# Side-chain changes in a minibinder against an SRPBCC family protein

The target is an SRPBCC family protein from *Nonomuraea typhae*, or possibly one domain of it.

Target sequence: METVENSVVIGSTPSRVYELCADLGLWPTVFSAVESVAQNRVVENEVVAEMKVIDDLGESVTWCHWYYFPAHFYIGFEVLSLPPSTVVLNGSWHVRPDKGGARLEIVHNFLTEVDAEAASGDLAKVLHRSTERVLGELSTYLQRERDEAGNPGASRRPVPSAWPVSAGGDVALVL

Starting binder sequence: MSEAEDLREVIVKAVPLAMKYAGDEDGRYIVFEAYAKMSAKTLRKLYRALKKGRLTVEEKFELLIELDKEEE

Predicted structure:
């Protein structure tokens, strides 16, 4: 079982960071690579979602089972549409208070098939890069939200494509 | 095809089943966080335990021991 960890400190409240992370309907607005999200609530606090991701190479589709633990500011996930040679891919989004704001940690855990060490190394790199972009875009969105709150007439619309498109279009594991 | 398919079946079925038996949100949180840190060997053991539809006292202690290890 391999683990990839990414984190960022954000100057928004833990509650607001969690709300944004947990609202999959906003993801097409927040994340440049996410075209659309279709959600199916399985039970209270569990959603299976189809996410369409677009990059310069085209469109891909991922399926993920989301588990919500709002009292813990925690989101668990299980990827259902696994990458090639991948046996399991799960993880979490965890928000904690930090330095007058919040720390968001995203963890990916995966296992590749036997004799797939090269694929394991490649997947770890893709996960690390794509997650750094996710954290950067989420941090930027929340910064603009705070700036707009200081200027009440401002729109909360996403920044036009000044953000790089997630170039890791091979694997859209931001989910 | 065999090991990969077995582990996918474990994941697709065992995690929702464990959530069902964990009870409240605190219990569900502990189980999911421990699941995310589990080895492939422990995952197969958890699946066998949950496939019965309930856990024995011994299986419950084994699950809690693995959760404690992952939190250290």
């Amino acid at each position: 079982m391999e683990t990839v960890e990414n984190s960022v400190v954000i100057g928004s409240t833990p509650s607001r960071v969690y709300e944004l992370c947990a609202d999959l309907g906003l993801w097409p607005t927040v994340f440049s690579a996410v075209e659309s999200v279709a959600q199916n609530r399985v039970v209270e606090n569990e959603v299976v979602a189809e996410m369409k991701v677009i990059d310069d190479l085209g469109e891909s589709v991922t399926w993920c089972h989301w588990y919500y633990f709002p009292a813990h500011f925690y989101i668990g996930f299980e990827v259902l549409s696994l990458p090639p040679s991948t046996v399991v891919l799960n993880g979490s989004w965890h928000v904690r208070p930090d330095k007058g704001g919040a720390r968001l940690e995203i963890v990916h855990n995966f296992l590749t098939e036997v004799d797939a060490e090269a694929a394991s190394g490649d997947l770890a790199k893709v996960l690390h890069r794509s997650t750094e972009r996710v954290l950067g875009e989420l941090s930027t969105y929340l910064q603009r939200e705070r700036d707009e709150a200081g200027n009440p007439g401002a729109s909360r619309r996403p920044v036009p494509s000044a953000w790089p498109v997630s170039a890791g279009g091979d694997v859209a594991l931001v989910l | 095809m065999s090991e990969a398919e077995d582990l996918r079946e474990v994941i697709v079925k065992a995690v929702p089943l464990a959530m069902k038996y964990a009870g409240d949100e605190d219990g569900r949180y502990i189980v999911f966080e421990a699941y995310a840190k589990m080895s492939a060997k422990t995952l197969r053991k958890l699946y066998r335990a949950l496939k019965k539809g309930r856990l024995t006292v011994e299986e419950k202690f084994e699950l809690l021991i693995e959760l404690d290890k992952e939190e250290e």

Every structure and outcome here is computed, with each verdict resting on a predicted interface rather than a laboratory measurement.

## The edges of the strand surface

The first variant changes the binder's A36 in helix 2, A36G, and scores below the starting design. Alanine's backbone forms a hydrogen bond to target N109, whereas glycine only grazes target M1, N90 and N109. Binder Y35 also loses its hydrogen bond to target N90. Glycine has the same backbone bonding groups but favors a helix much less, so the likely cost is a looser end to helix 2.

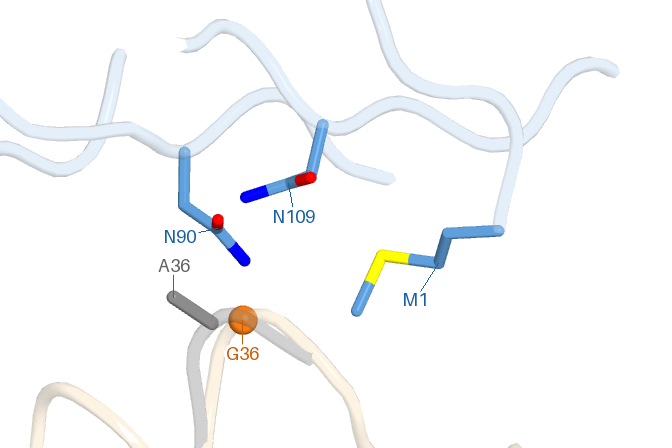
A36G is shown beside target M1, N90 and N109, with the old side chain in gray, the new one in orange and the target's residues in blue. Only one of the repeated predictions is pictured each time, with dashes for its possible hydrogen bonds; a bond that most other predictions lack is treated as absent in the text.

I11R and M38F together underperform the starting design in silico. In helix 1, binder I11 rests against target E78 and V88. Arginine keeps only the V88 contact, forming no salt bridge with the nearby glutamate. Position 38, in a binder loop, just brushes target M1 with either side chain. Binder Y35 again loses its bond to target N90, and this time its packing there too. Either change could be responsible.

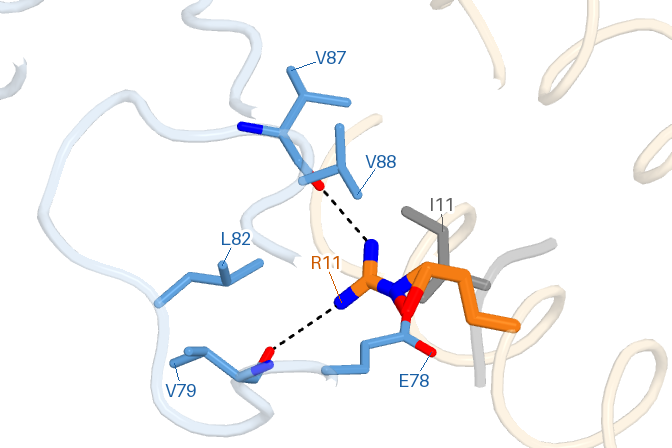
I11R is shown with target E78, V79, L82, V87 and V88.

## Helix 2 and the aromatic patch

With F32H and A40R, the design scores far below the start. Binder F32 lies across target Y67, F69, Y74, G76 and F77, while binder A40, in helix 3, only skims target L111. The variant cannot be placed reliably on the target, so its new contacts are unknown. A smaller, more polar histidine may cover the aromatic patch poorly, though the arginine could also contribute.

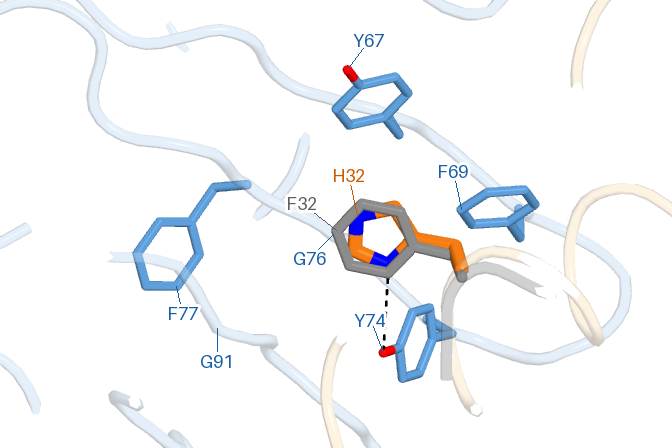
F32H is shown among target Y67, F69, Y74, G76, F77 and G91.

F32I paired with Y35L also falls far below the start. The changes remove the binder's ring from the aromatic patch, along with the tyrosine that lies against target E78 and N90 and hydrogen-bonds to both. The prediction finds no dependable binding position. Both replacements are hydrophobic, so hydrophobicity alone seems insufficient for this pair of sites: neither offers a flat face, and leucine has no hydroxyl.

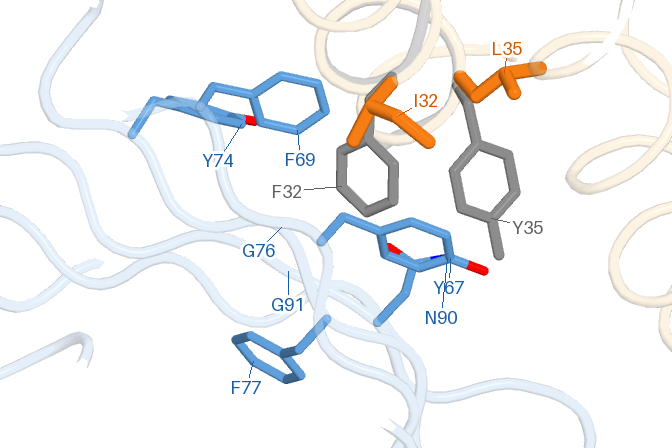
F32I and Y35L are shown with target Y67, F69, Y74, G76, F77, N90 and G91.

The combination of R8A and E25P underperforms the start by a wide margin. Binder R8, in helix 1, originally leans on target L82. Binder E25, in helix 2, lies along target F69, P70, A71 and H72 and hydrogen-bonds to the A71 backbone. The variant's placement is uncertain. Alanine probably lacks arginine's reach, and proline cannot reproduce glutamate's side-chain bonding, but their effects cannot be separated.

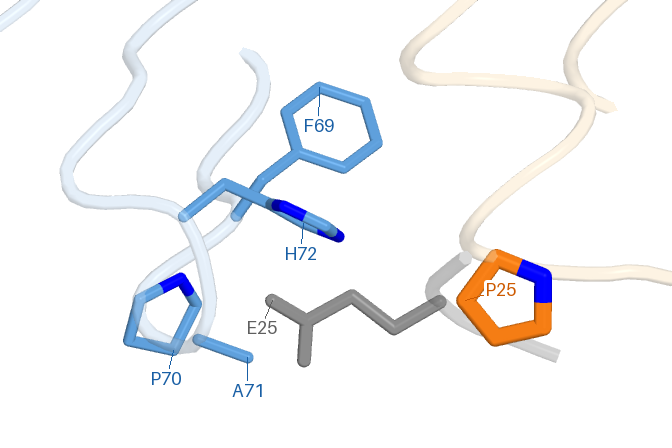
E25P is shown next to target F69, P70, A71 and H72.

L7F with F32W scores far above the start and becomes the current lead. In helix 1, binder L7 touches target V87, and phenylalanine extends this to V88. Binder W32 keeps the phenylalanine's partners, reaches target N90 and hydrogen-bonds to target Y74. Tryptophan's broad ring and donor NH plausibly suit a patch that is aromatic but has polar groups, and target G76 has no side chain to obstruct it.

Elsewhere, binder A4 meets target E113, binder V12 meets target E78, and binder R28 bonds to the backbone of target Y68, while binder I11 leaves target V88. The gain belongs to the pair of changes, and both are carried forward.

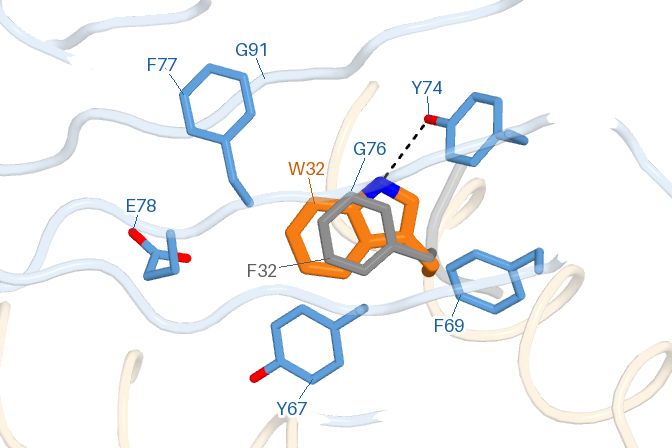
F32W is shown with target Y67, F69, Y74, G76, F77, E78 and G91.

Y29A, alone, drops the design far below the current lead. Binder Y29, in helix 2, nestles against target F69, H72 and Y74, but alanine reaches only F69. The contact between binder V12 and target E78 disappears too. A methyl group is probably too small to fill the space among these rings.

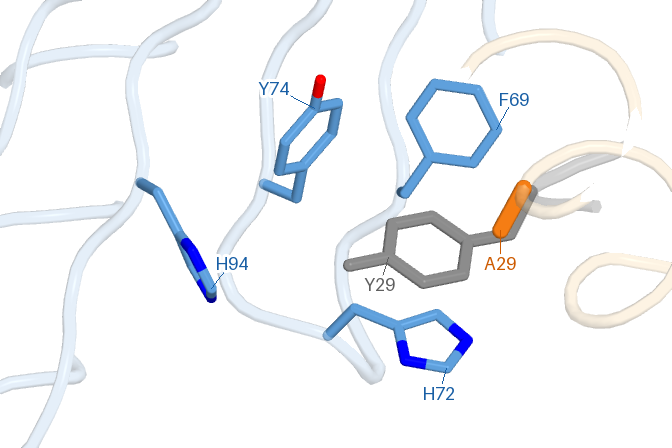
Y29A is shown with target F69, H72, Y74 and H94.

Y29L scores about level with the current lead and is not kept. Leucine maintains the tyrosine's contacts with target F69, H72 and Y74. Set beside the alanine result, this suggests that the position needs nonpolar bulk but can do without a ring or hydroxyl.

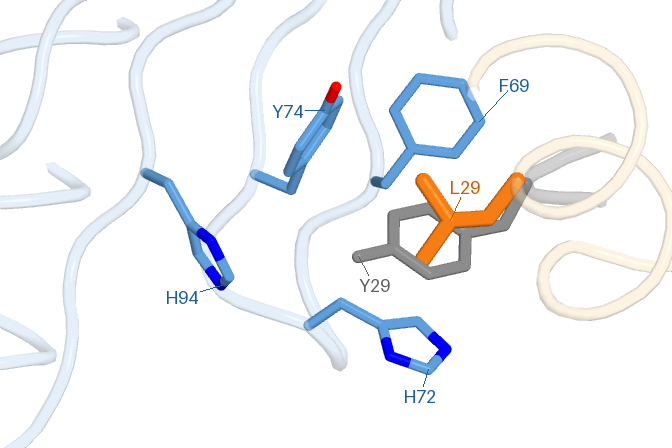
Y29L is shown beside target F69, H72, Y74 and H94.

A variant carrying R28T and M38Q heavily underperforms the current lead. Binder R28, in helix 2, forms a salt bridge with target E46, bonds to the target Y68 backbone and rests on target F69. Binder M38 has just a glancing contact with target M1. No trustworthy complex emerges. Threonine is short and uncharged, which makes the loss of arginine the likelier cause, though it is not tested alone.

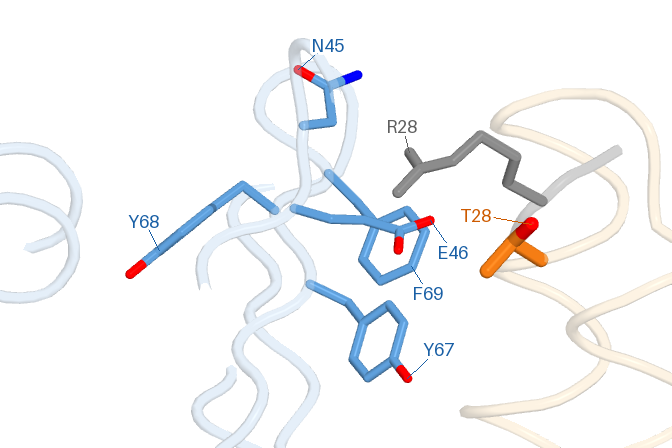
R28T is shown with target N45, E46, Y67, Y68 and F69.

E25A plus R28Y likewise scores far below the current lead, and the model cannot settle on a placement. Alanine lacks the length and carboxylate that binder E25 presents to the target stretch from F69 to H72. Tyrosine is large, but cannot replace the charge pairing of binder R28 with target E46. Either loss, or both, may unseat this end of helix 2.

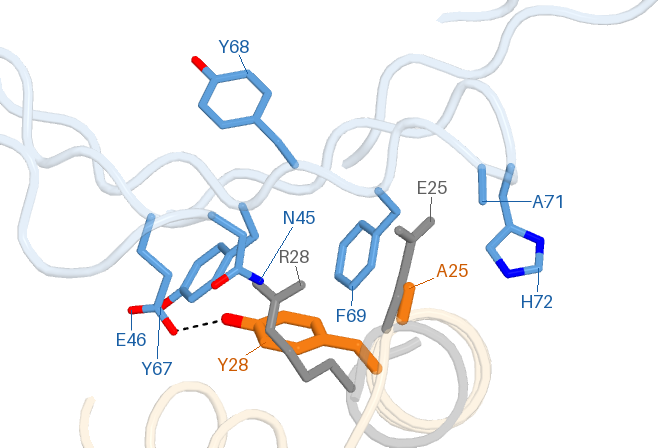
R28Y and E25A are shown with target N45, E46, Y67, Y68, F69, A71 and H72.

## Where helices 1 and 2 meet the target

R8M together with Y29L scores below the current lead. Binder L29 again preserves the contacts with target F69, H72 and Y74, while position 8 trades target L82 for L80. The contacts of helix 1 rearrange: binder E3 and I11 pick up target V87 and E78, respectively, as binder A4 and V12 lose target E113 and E78. Since Y29L alone makes little difference, R8M is the probable cause. Methionine offers a long chain, but not arginine's charged tip.

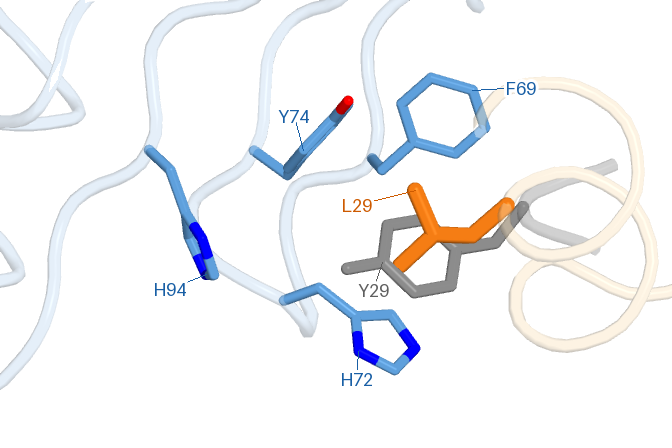
Y29L is shown against target F69, H72, Y74 and H94.

Y29F performs on a par with the current lead in silico and is set aside. Phenylalanine touches target F69, H72 and Y74 just as tyrosine does, although binder W32 loses touch with target N90. As with leucine, the hydroxyl appears dispensable when the space is filled.

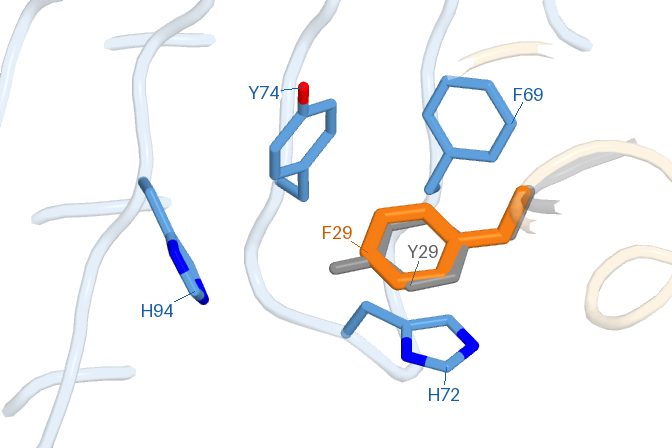
Y29F is shown among target F69, H72, Y74 and H94.

A4S and Y35E together land far below the current lead. In the lead, binder A4 touches target E113 and binder Y35 bonds to target E78 and N90. The variant's position on the target is unresolved. Glutamate at 35 would remove the ring and put a negative charge beside target E78, a plausible source of repulsion, but the serine's share is unknown.

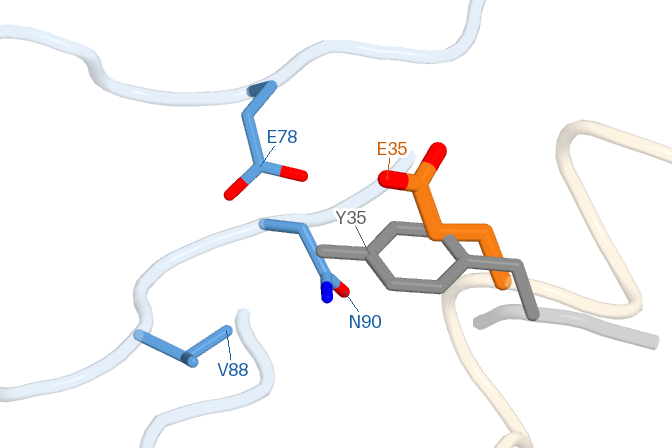
Y35E is shown with target E78, V88 and N90, with the variant laid onto the earlier design's pose.

On its own, R8E scores far below the current lead. Binder R8 rests on target L82, whereas glutamate makes no lasting contact. Binder A4 also loses target E113, binder A40 loses target L111, and binder R28 loses its bond to the target Y68 backbone. The shorter, negative side chain may sit poorly on a face that includes target E78. Together with the methionine result, this suggests that both length and a positive tip matter.

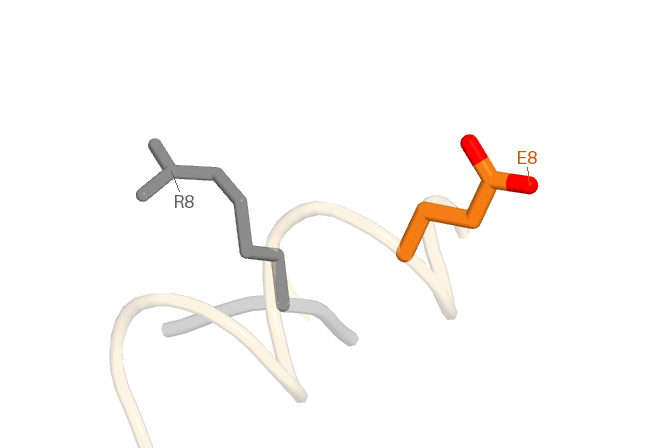
R8E is shown with the old binder laid onto the new pose, and no target residue is close enough to be drawn.

V12L with Y35R greatly underperforms the current lead. Binder V12 and Y35 both contact target E78 beforehand, and afterwards there is no credible placement to inspect. Arginine might seem a natural partner for that glutamate, but its flexible chain may not reproduce the way tyrosine spans target E78 and N90. Crowding by the larger leucine is also possible.

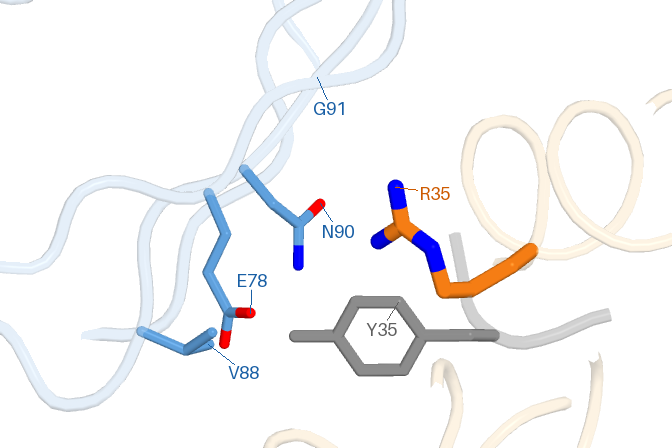
Y35R is shown with target E78, V88, N90 and G91.

P16Q, in helix 1, scores above the current lead and takes its place. Binder P16 simply touches target H65, while glutamine hydrogen-bonds to target H65 and Y67 and lies against the Y67 ring. Its amide seems well suited to these polar rings, and removing a proline may also steady the helix. Binder A4 moves from target E113 to V87, and binder F7 gains a contact with target L111 as binder A40 loses one.

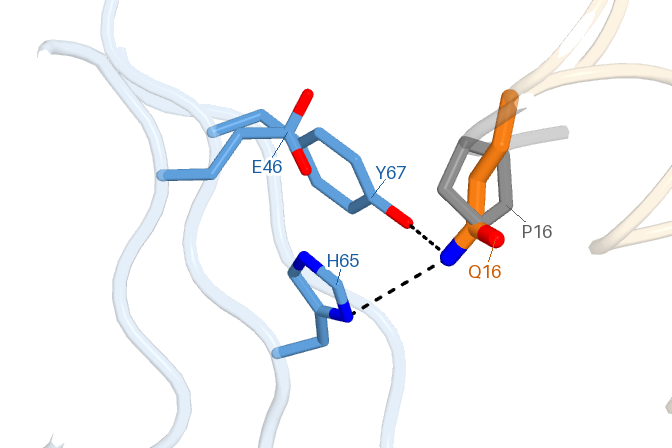
P16Q is shown with target E46, H65 and Y67.

## The periphery of the interface

L46F and D68A, in binder helices 3 and 4, outperform the current lead in silico, and both are carried forward. Neither position keeps up a contact with the target, before or after. Binder A40 regains target L111, and binder F7 gives it up. These contacts do not explain the gain, which may come indirectly through the binder's own fold.

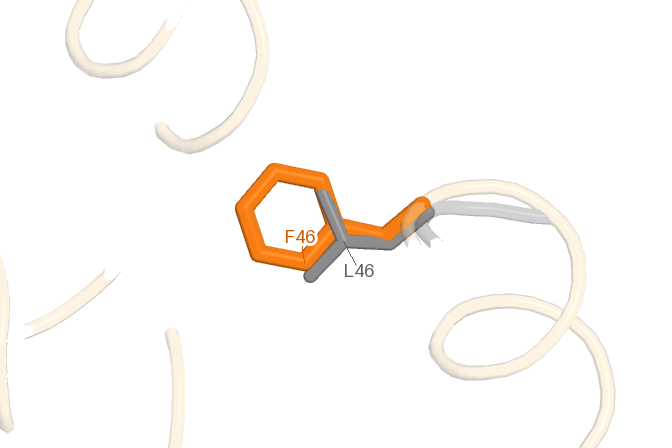
L46F is shown with no target residue close enough to be drawn.

V12S with M38L scores about the same as the current lead, which stays in place. Serine replaces binder V12's packing against target E78 with a hydrogen bond, and binder L38, like methionine, scarcely reaches target M1. Binder R44 gains a contact with target L111, while binder R8 loses the hydrogen bond it makes in the lead to the target L80 backbone. The gains and losses may cancel.

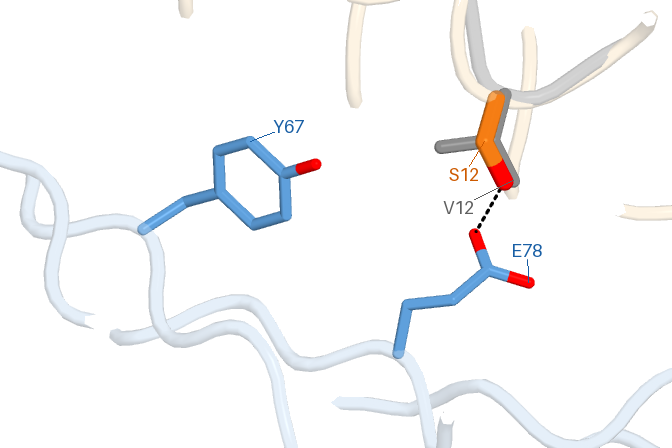
V12S is shown beside target Y67 and E78.

## What this target wants from a binder

The best design carries L7F, P16Q, F32W, L46F and D68A. It scores far above the start, and its interface is predicted with confidence.

Final binder sequence: MSEAEDFREVIVKAVQLAMKYAGDEDGRYIVWEAYAKMSAKTLRKFYRALKKGRLTVEEKFELLIELAKEEE

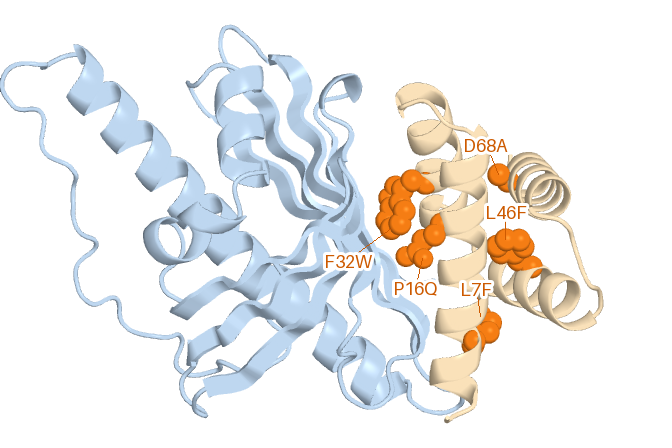
The whole final complex is shown with the target in pale blue, the binder in pale orange and the side chains that differ from the start as orange spheres.

The predictions favor an interface centered on binder helix 2. Position 32 suits a broad aromatic side chain over target Y67, F69, Y74, G76 and F77, with tryptophan the best seen, though it arrives together with F7. Position 29 needs bulk against target F69, H72 and Y74, and tyrosine, phenylalanine and leucine serve about equally.

Around this core, the modelled polar contacts look worth preserving: binder E25 to the target A71 backbone, binder R28 to target E46, and binder Y35 to target E78 and N90. Every variant that replaces one of these scores far lower, although each also carries a second change. Binder D26 bonds to target H72 but is never varied.

On binder helix 1, the predictions favor glutamine at 16 for target H65 and Y67, and arginine at 8 along target L80 and L82. The best design also sets phenylalanine at 7 against target V87 and V88.

The clearest things to avoid in the binder are alanine at 29, glutamate at 8 and glycine at 36, each of which lowers the predicted performance on its own. Paired changes also caution against a smaller side chain at 32, or swapping Y35 for a charged or aliphatic residue.